Biochemist: The target is a bacterial DUF4298 domain-containing protein, possibly just one domain of it.

Its sequence is: MEQAERIRQMEQRLEKASAATMELSAALDKYLDVQEAIKMLSDYYGSEDWKKDFADDEAGLLPSDLKRGVLSEDGIWNLLSDCQELNVRLREAITKM

The starting design, a 63-residue minibinder, is: QSPATRRLNRRLLRKLARAVEAARSGRRPVSEARLAEELIARFYDRFSPEERRVFERLARQLQ

Structure prediction before any mutation:
Amino acid sequence: MEQAERIRQMEQRLEKASAATMELSAALDKYLDVQEAIKMLSDYYGSEDWKKDFADDEAGLLPSDLKRGVLSEDGIWNLLSDCQELNVRLREAITKM
Amino acid sequence: QSPATRRLNRRLLRKLARAVEAARSGRRPVSEARLAEELIARFYDRFSPEERRVFERLARQLQ
């Protein structure tokens, strides 16, 4: 009885830890997959192209059905800020382990 | 300088000022203010002389 209880608890811990490990691994793969896109967004923000596109949007020269969240002051900014915070969090998490 | 550009520049400089103040008071990491400075510096060539003076003052407060 006590042996079976110990084994059940350890199995539940194994299952929980294994699932969390796999989920984090998959999320990290996705985050790594978008690093090139993040770099391109970073290079675009405040570039001469971005400034021209912003001015054309303000002048009503862009197609009305074009999604343009990237031309807002804070669309790309918020992503870059969120990435910076996440990267710090990842470094800190490793240190605590 | 168009009214849209003036609105954008005002918002950018306000964001920088808030980030610098938070860093200098110890409420937020200096790295957040440095990111804000880096991003906003990309707009410097489109700043008016007054806007440039504000940016430069805020940037000096991070040194």
């Amino acid at each position: 009885m006590e042996q079976a209880e110990r084994i059940r608890q350890m199995e539940q811990r194994l299952e929980k830890a294994s699932a969390a490990t796999m989920e984090l691994s998959a999320a990290l793969d996705k985050y790594l997959d978008v690093q090139e896109a993040i770099k391109m967004l970073s290079d675009y923000y405040g570039s001469e192209d971005w400034k021209k596109d912003f001015a054309d949007d303000e002048a009503g020269l862009l197609p009305s059905d074009l999604k343009r969240g990237v031309l807002s002051e804070d669309g790309i900014w918020n992503l870059l800020s969120d990435c910076q915070e996440l990267n710090v969090r990842l470094r800190e998490a490793i240190t605590k382990m | 300088q168009s009214p849209a550009t003036r609105r954008l520049n005002r918002r950018l400089l306000r964001k920088l000022a808030r980030a610098v103040e938070a860093a200098r008071s110890g409420r937020r990491p200096v790295s957040e203010a440095r990111l804000a400075e880096e991003l906003i510096a990309r707009f410097y060539d489109r700043f008016s002389p007054e806007e440039r003076r504000v940016f430069e003052r805020l940037a000096r407060q991070l040194q």

Where does it sit?

Structural biologist: On a mostly helical site, where the target's aromatic Tyr45, Trp50, Phe54 and Trp77 lie among charged residues such as Glu48, Lys51, Glu58 and Glu73. Two binder helices face it. All structures and binding effects here are computed, not measured.

Biochemist: Taking the best design so far as the parent sequence, would Leu8→Arg in the binder be worth keeping?

Structural biologist: No, predicted binding declines. Leu8, in the first helix, rests against the target's Trp50 and Phe54. The variant has no reliable pose, but a charge probably suits those rings less well than leucine's hydrocarbon.

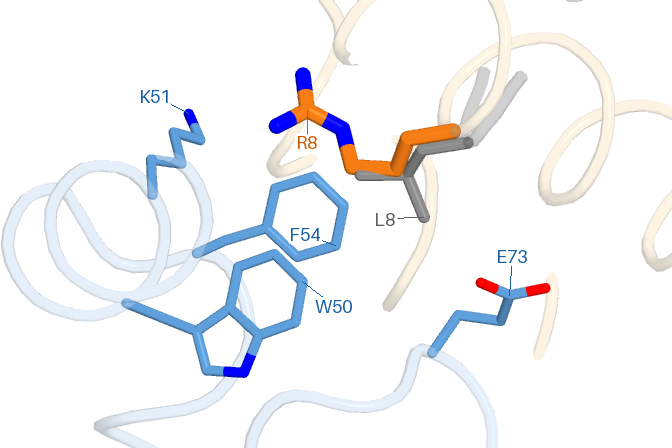
Leu8→Arg near target Trp50, Lys51, Phe54 and Glu73, with the old side chain gray, the new one orange and target residues blue. In every panel, a dashed line is a polar contact in that particular model; some don't hold up in repeat predictions, and the text doesn't count them.

Biochemist: Is Lys15→Gly with Phe43→Leu bad news for binding?

Structural biologist: Yes, modelled binding suffers greatly. Lys15 lies against the target's Glu73 and Trp77, while Phe43, in the second helix, meets its Tyr45, Gly46, Trp50 and Lys51. The variant cannot be placed confidently. Glycine removes a side chain and leucine an aromatic ring, so either could be responsible.

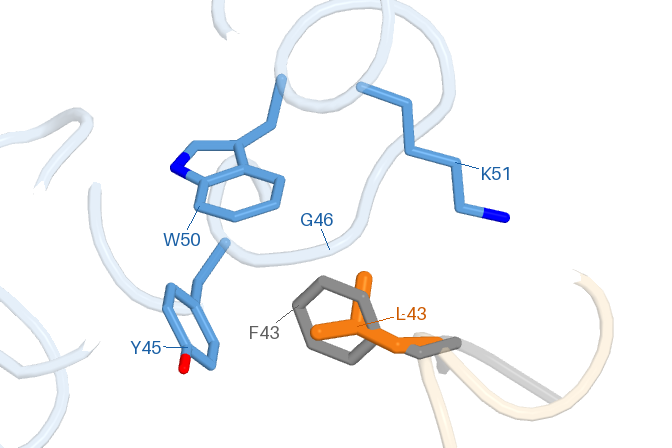
Phe43→Leu with target Tyr45, Gly46, Trp50 and Lys51.

Biochemist: Characterise the effect of Arg42→Met with Phe43→Glu.

Structural biologist: Strongly unfavourable in the prediction, with no dependable pose. Arg42 hydrogen-bonds to the target backbone at Ser42 and Tyr45, which methionine's side chain cannot do. Glutamate, meanwhile, puts a charge where Phe43 meets aromatic rings. Their effects cannot be separated here.

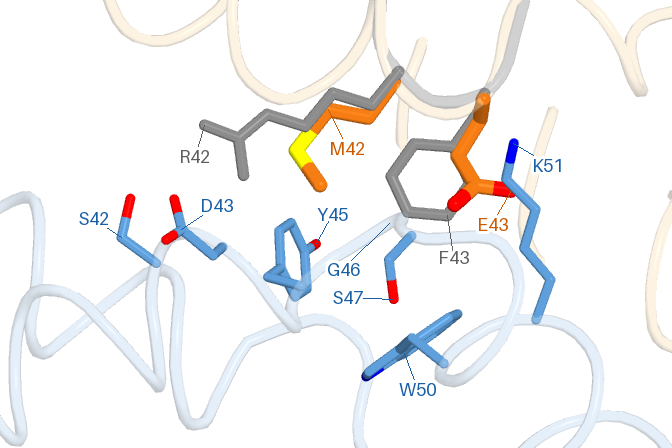
Arg42→Met and Phe43→Glu laid onto the parent pose, near target Ser42, Tyr45, Gly46, Trp50 and Lys51.

Biochemist: What does Arg11→Lys do to affinity?

Structural biologist: It leaves predicted affinity about the same, so the parent sequence stays. Arg11, in the first helix, touches the target's Glu73 and forms a salt bridge with it. Lysine keeps the contact without the bridge, suggesting that the bridge contributes little.

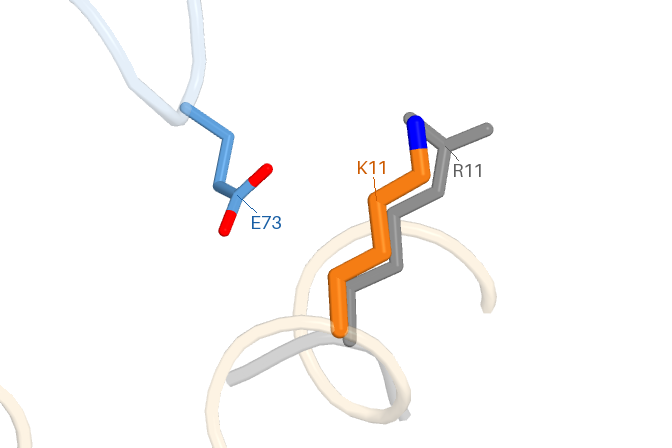
Arg11→Lys beside target Glu73.

Biochemist: Is Leu35→Pro with Ala36→Ile an improvement over the parent sequence?

Structural biologist: No, it is predicted to be on par and is not kept. Proline gives up Leu35's contacts with target Ser81 and Gln84, while isoleucine, like alanine, touches target Trp77. Elsewhere, the target's Glu58 trades a salt bridge with binder Arg7 for hydrogen bonds with Ser2 and Ala4. Gains and losses may cancel.

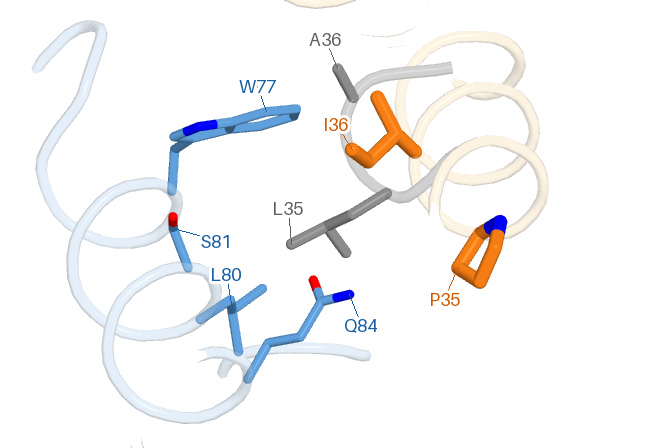
Leu35→Pro and Ala36→Ile with target Trp77, Leu80, Ser81 and Gln84.

Biochemist: Would Leu35→His with Phe43→Val be worth adopting?

Structural biologist: No, computed binding declines, and the pose is uncertain. Histidine is more polar than the leucine facing target Ser81 and Gln84, and valine may be too short to reach target Tyr45 and Trp50. Neither can be singled out.

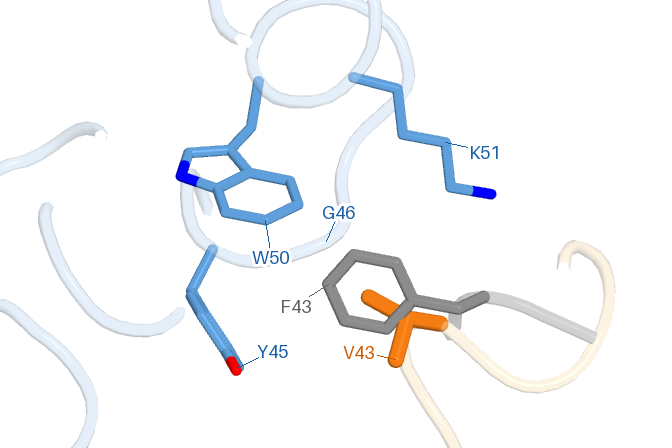
Phe43→Val with target Tyr45, Gly46, Trp50 and Lys51.

Biochemist: Is Arg42→Val bad news?

Structural biologist: Yes, predicted binding falls sharply, and no clear pose emerges. Valine's short, nonpolar side chain cannot replace arginine's hydrogen bonds to the target backbone at Ser42 and Tyr45, which is the likely cost.

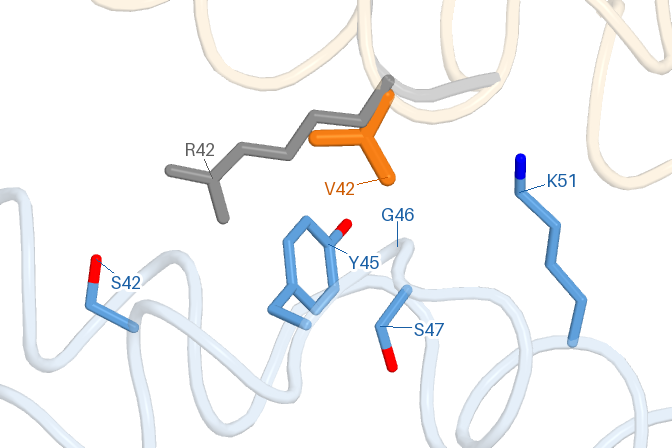
Arg42→Val laid onto the parent pose, near target Ser42, Tyr45, Gly46 and Lys51.

Biochemist: How would you characterise Arg11→His with Arg42→Ser?

Structural biologist: Very unfavourable for modelled binding, with the placement unresolved. Histidine is shorter than arginine and mostly neutral opposite target Glu73. Serine can hydrogen-bond, but probably cannot span the distance to the target backbone. Both may contribute.

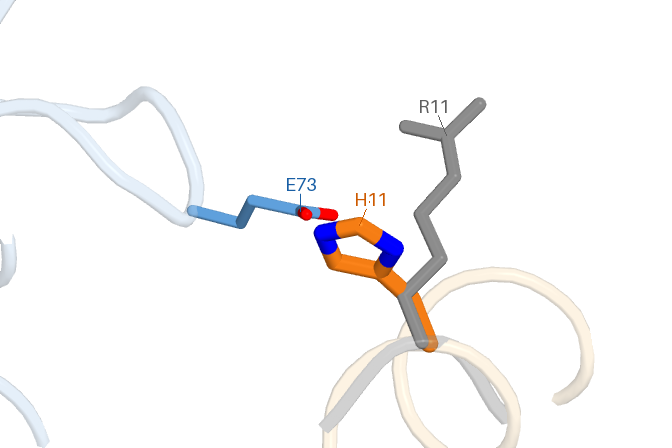
Arg11→His laid onto the parent pose, beside target Glu73.

Biochemist: What does Arg11→Tyr do to affinity?

Structural biologist: It reduces predicted affinity and leaves no trustworthy pose. Since lysine is tolerated, the space beside target Glu73 seems to suit a flexible, positive side chain better than a bulky ring.

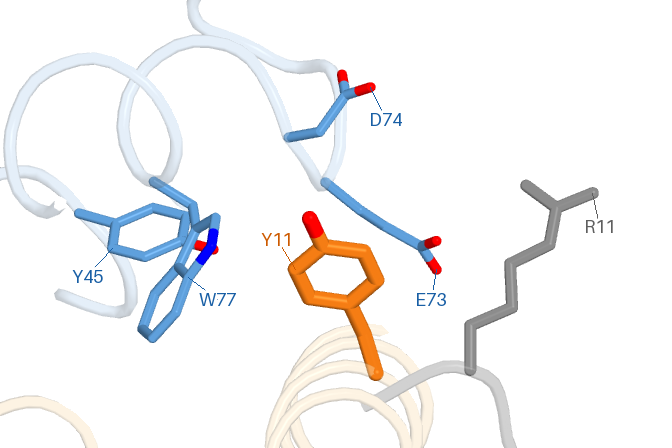
Arg11→Tyr with target Tyr45, Glu73, Asp74 and Trp77.

Biochemist: Does Arg7→Pro improve on the parent sequence?

Structural biologist: No, it is predicted to be a large step backward, without a settled pose. Proline cannot make Arg7's salt bridge with target Glu58. It also lacks a backbone amide hydrogen, so it may distort the first helix.

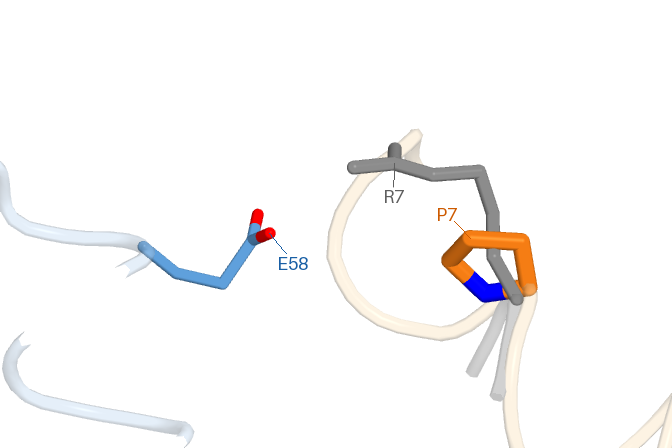
Arg7→Pro laid onto the parent pose, beside target Glu58.

Biochemist: Would Ile40→Val be worth keeping?

Structural biologist: Yes, predicted binding improves, and this variant becomes the parent sequence. Valine, one carbon smaller, still meets target Trp77 from the second helix. Binder Ser2 and the Ala4 backbone gain hydrogen bonds to target Glu58, while binder Arg7 and Arg28 lose salt bridges to target Glu58 and Glu85. The smaller side chain may let the binder settle differently.

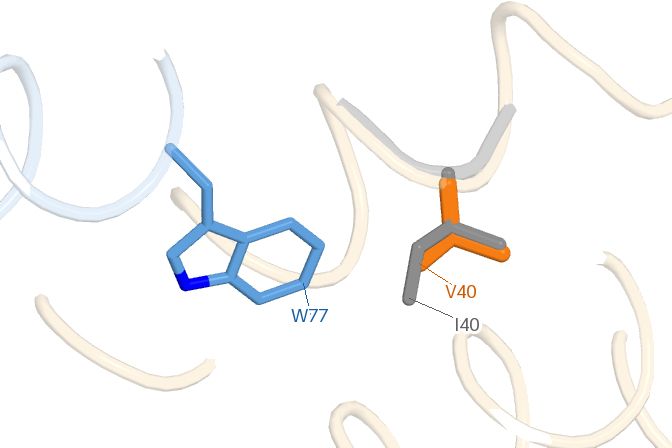
Ile40→Val beside target Trp77.

Biochemist: Is Val40→Lys with Phe43→Leu bad news?

Structural biologist: Yes, computed binding suffers badly, and the variant has no convincing placement. Lysine brings a charge to valine's nonpolar contact with target Trp77, and leucine removes the ring facing target Tyr45 and Trp50. Either might explain the drop.

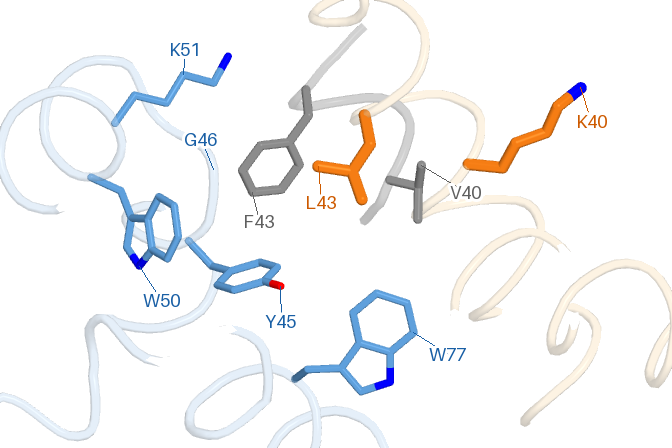
Val40→Lys and Phe43→Leu laid onto the parent pose, near target Tyr45, Trp50, Lys51 and Trp77.

Biochemist: Characterise the effect of Ala4→Thr.

Structural biologist: Unfavourable: predicted binding weakens. Ala4, early in the first helix, touches target Glu58 and hydrogen-bonds to it through the backbone. Threonine also bonds to Glu58 and reaches target Phe54, but binder Ser2 loses its own bond to Glu58. That loss may outweigh the added contacts.

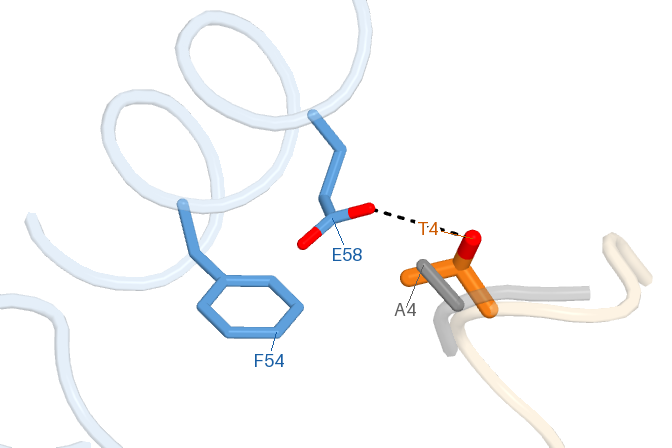
Ala4→Thr with target Phe54 and Glu58.

Biochemist: What does Leu12→His do to affinity?

Structural biologist: It raises predicted affinity and joins Val40 in the parent sequence. Leu12, in the first helix, leans on target Trp77. Histidine retains that contact, touches target Glu73 and hydrogen-bonds to target Tyr45. A polar ring seems well matched to this partly aromatic, partly polar spot.

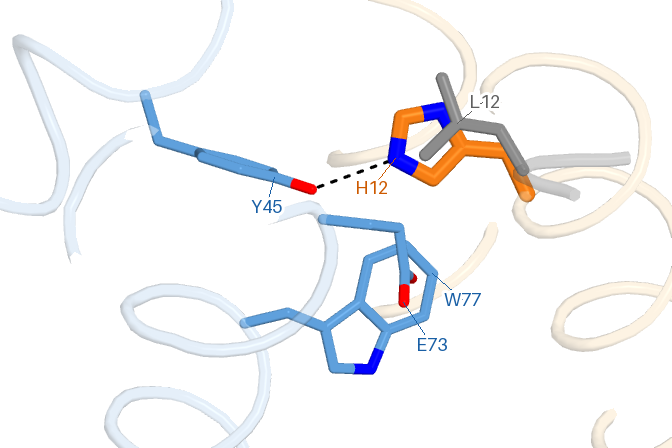
Leu12→His with target Tyr45, Glu73 and Trp77.

Biochemist: Is Thr5→Val with Arg46→Met an improvement?

Structural biologist: Yes, a predicted improvement, and both substitutions are carried forward. Thr5 has no consistent target contact, and valine only grazes target Phe54. Arg46, in the second helix, forms a salt bridge with target Glu48 but lies against the target's positive Lys51. Methionine gives up the bridge and keeps the Lys51 contact without the repulsion. That may help, though neither substitution is isolated. Binder Arg11 also loses its salt bridge, and Phe43 its contact with target Lys51.

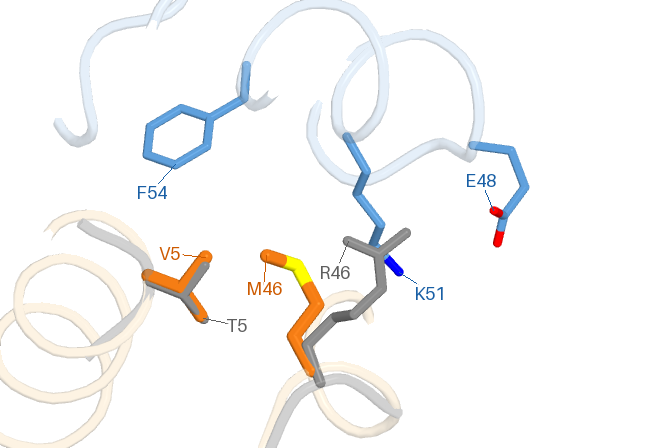
Thr5→Val and Arg46→Met with target Glu48, Lys51 and Phe54.

Biochemist: Is Arg42→Thr bad news?

Structural biologist: Yes, modelled binding drops steeply. Threonine preserves the contact with target Gly46 and the backbone hydrogen bond to target Lys51, but loses the bonds to the target backbone at Ser42 and Tyr45. That points to those bonds as arginine's main contribution.

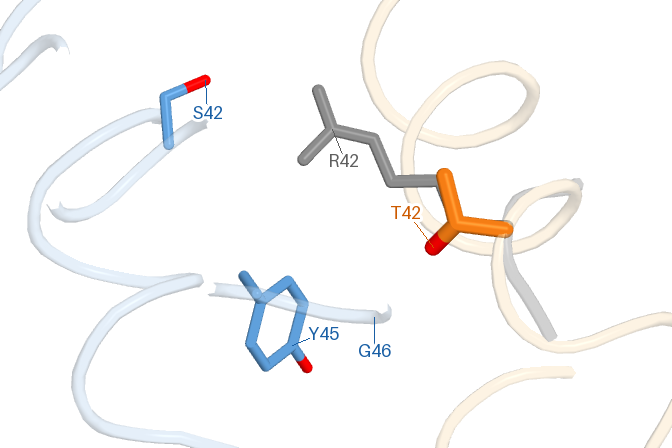
Arg42→Thr with target Ser42, Tyr45 and Gly46.

Biochemist: How would you characterise Lys15→Ala with Arg42→Ala?

Structural biologist: Strongly unfavourable in the prediction, with no reliable pose. In the parent sequence, Lys15 now has a salt bridge to target Glu73 as well as touching Trp77. Alanine can replace neither that bridge nor Arg42's side-chain hydrogen bonds. Losing Arg42 could suffice, so Lys15's share is unclear.

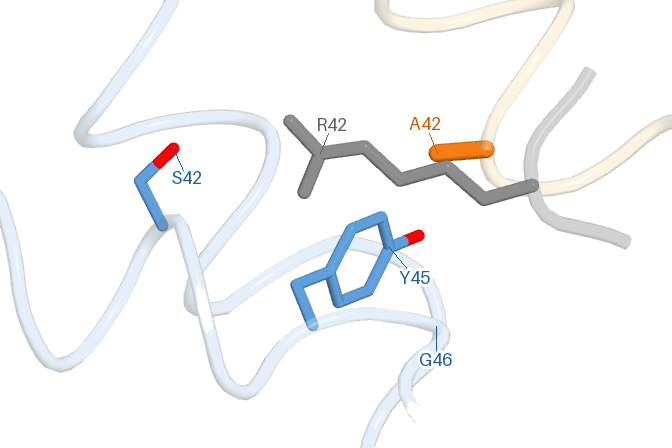
Arg42→Ala laid onto the parent pose, near target Ser42, Tyr45 and Gly46.

Biochemist: What does Ala36→Leu do to affinity?

Structural biologist: It greatly reduces expected affinity. Leucine still touches target Trp77, but binder His12 and Lys15 lose their contacts with target Glu73, including the salt bridge. Extra bulk may displace the first helix. Isoleucine is tolerated here alongside Pro35 in the starting design, however, so shape or context probably matters too.

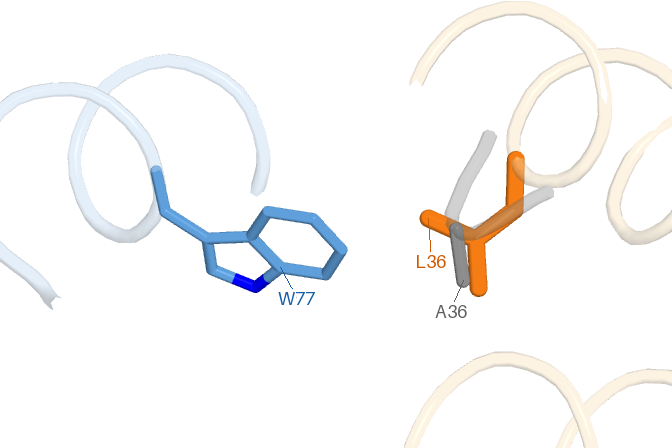
Ala36→Leu beside target Trp77.

Biochemist: Is Leu35→Val an improvement over the parent sequence?

Structural biologist: No, it is a large predicted step backward. Both side chains touch target Gln84, but binder Leu39 loses contact with target Tyr45, while binder Lys15 gains a salt bridge to target Asp74. These shifts do not clearly explain the drop, especially given the neutral variant containing Pro35.

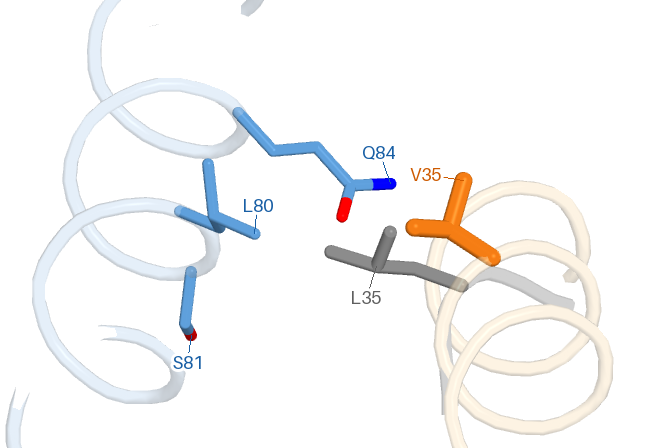
Leu35→Val with target Leu80, Ser81 and Gln84.

Biochemist: Which design is best overall?

Structural biologist: The one carrying Thr5→Val, Leu12→His, Ile40→Val and Arg46→Met. It is predicted to bind far better than the start, with a confidently modelled interface.

Its sequence is: QSPAVRRLNRRHLRKLARAVEAARSGRRPVSEARLAEELVARFYDMFSPEERRVFERLARQLQ

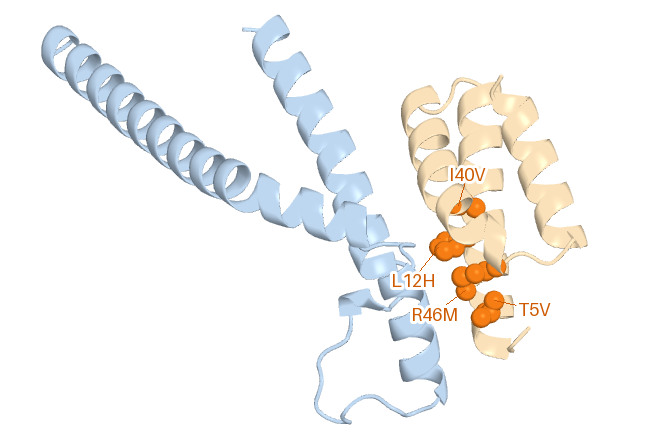
The final complex, with the target pale blue, the binder pale orange and side chains that differ from the start as orange spheres.

Biochemist: So what does this target want from a binder?

Structural biologist: The predictions favour nonpolar cover for its aromatic residues: binder Leu8 against target Trp50 and Phe54, Phe43 against Tyr45 and Trp50, and Ala36, Leu39 and Val40 around Trp77. The case for Phe43 rests on paired substitutions, and that for Leu39 on contacts alone.

Among polar contacts, they most clearly favour binder Arg42 reaching the target backbone, since every variant lacking it fares far worse. They also favour His12 bonding to target Tyr45, long positive side chains at binder positions 11 and 15 near target Glu73, and Val5 with Met46 as a pair.

In the binder, they disfavour arginine at position 8, proline at 7, tyrosine at 11 and threonine at 4. Even the nonpolar substitutions Leu35→Val and Ala36→Leu are costly, so the predictions favour matching each side chain's shape as well as its chemistry.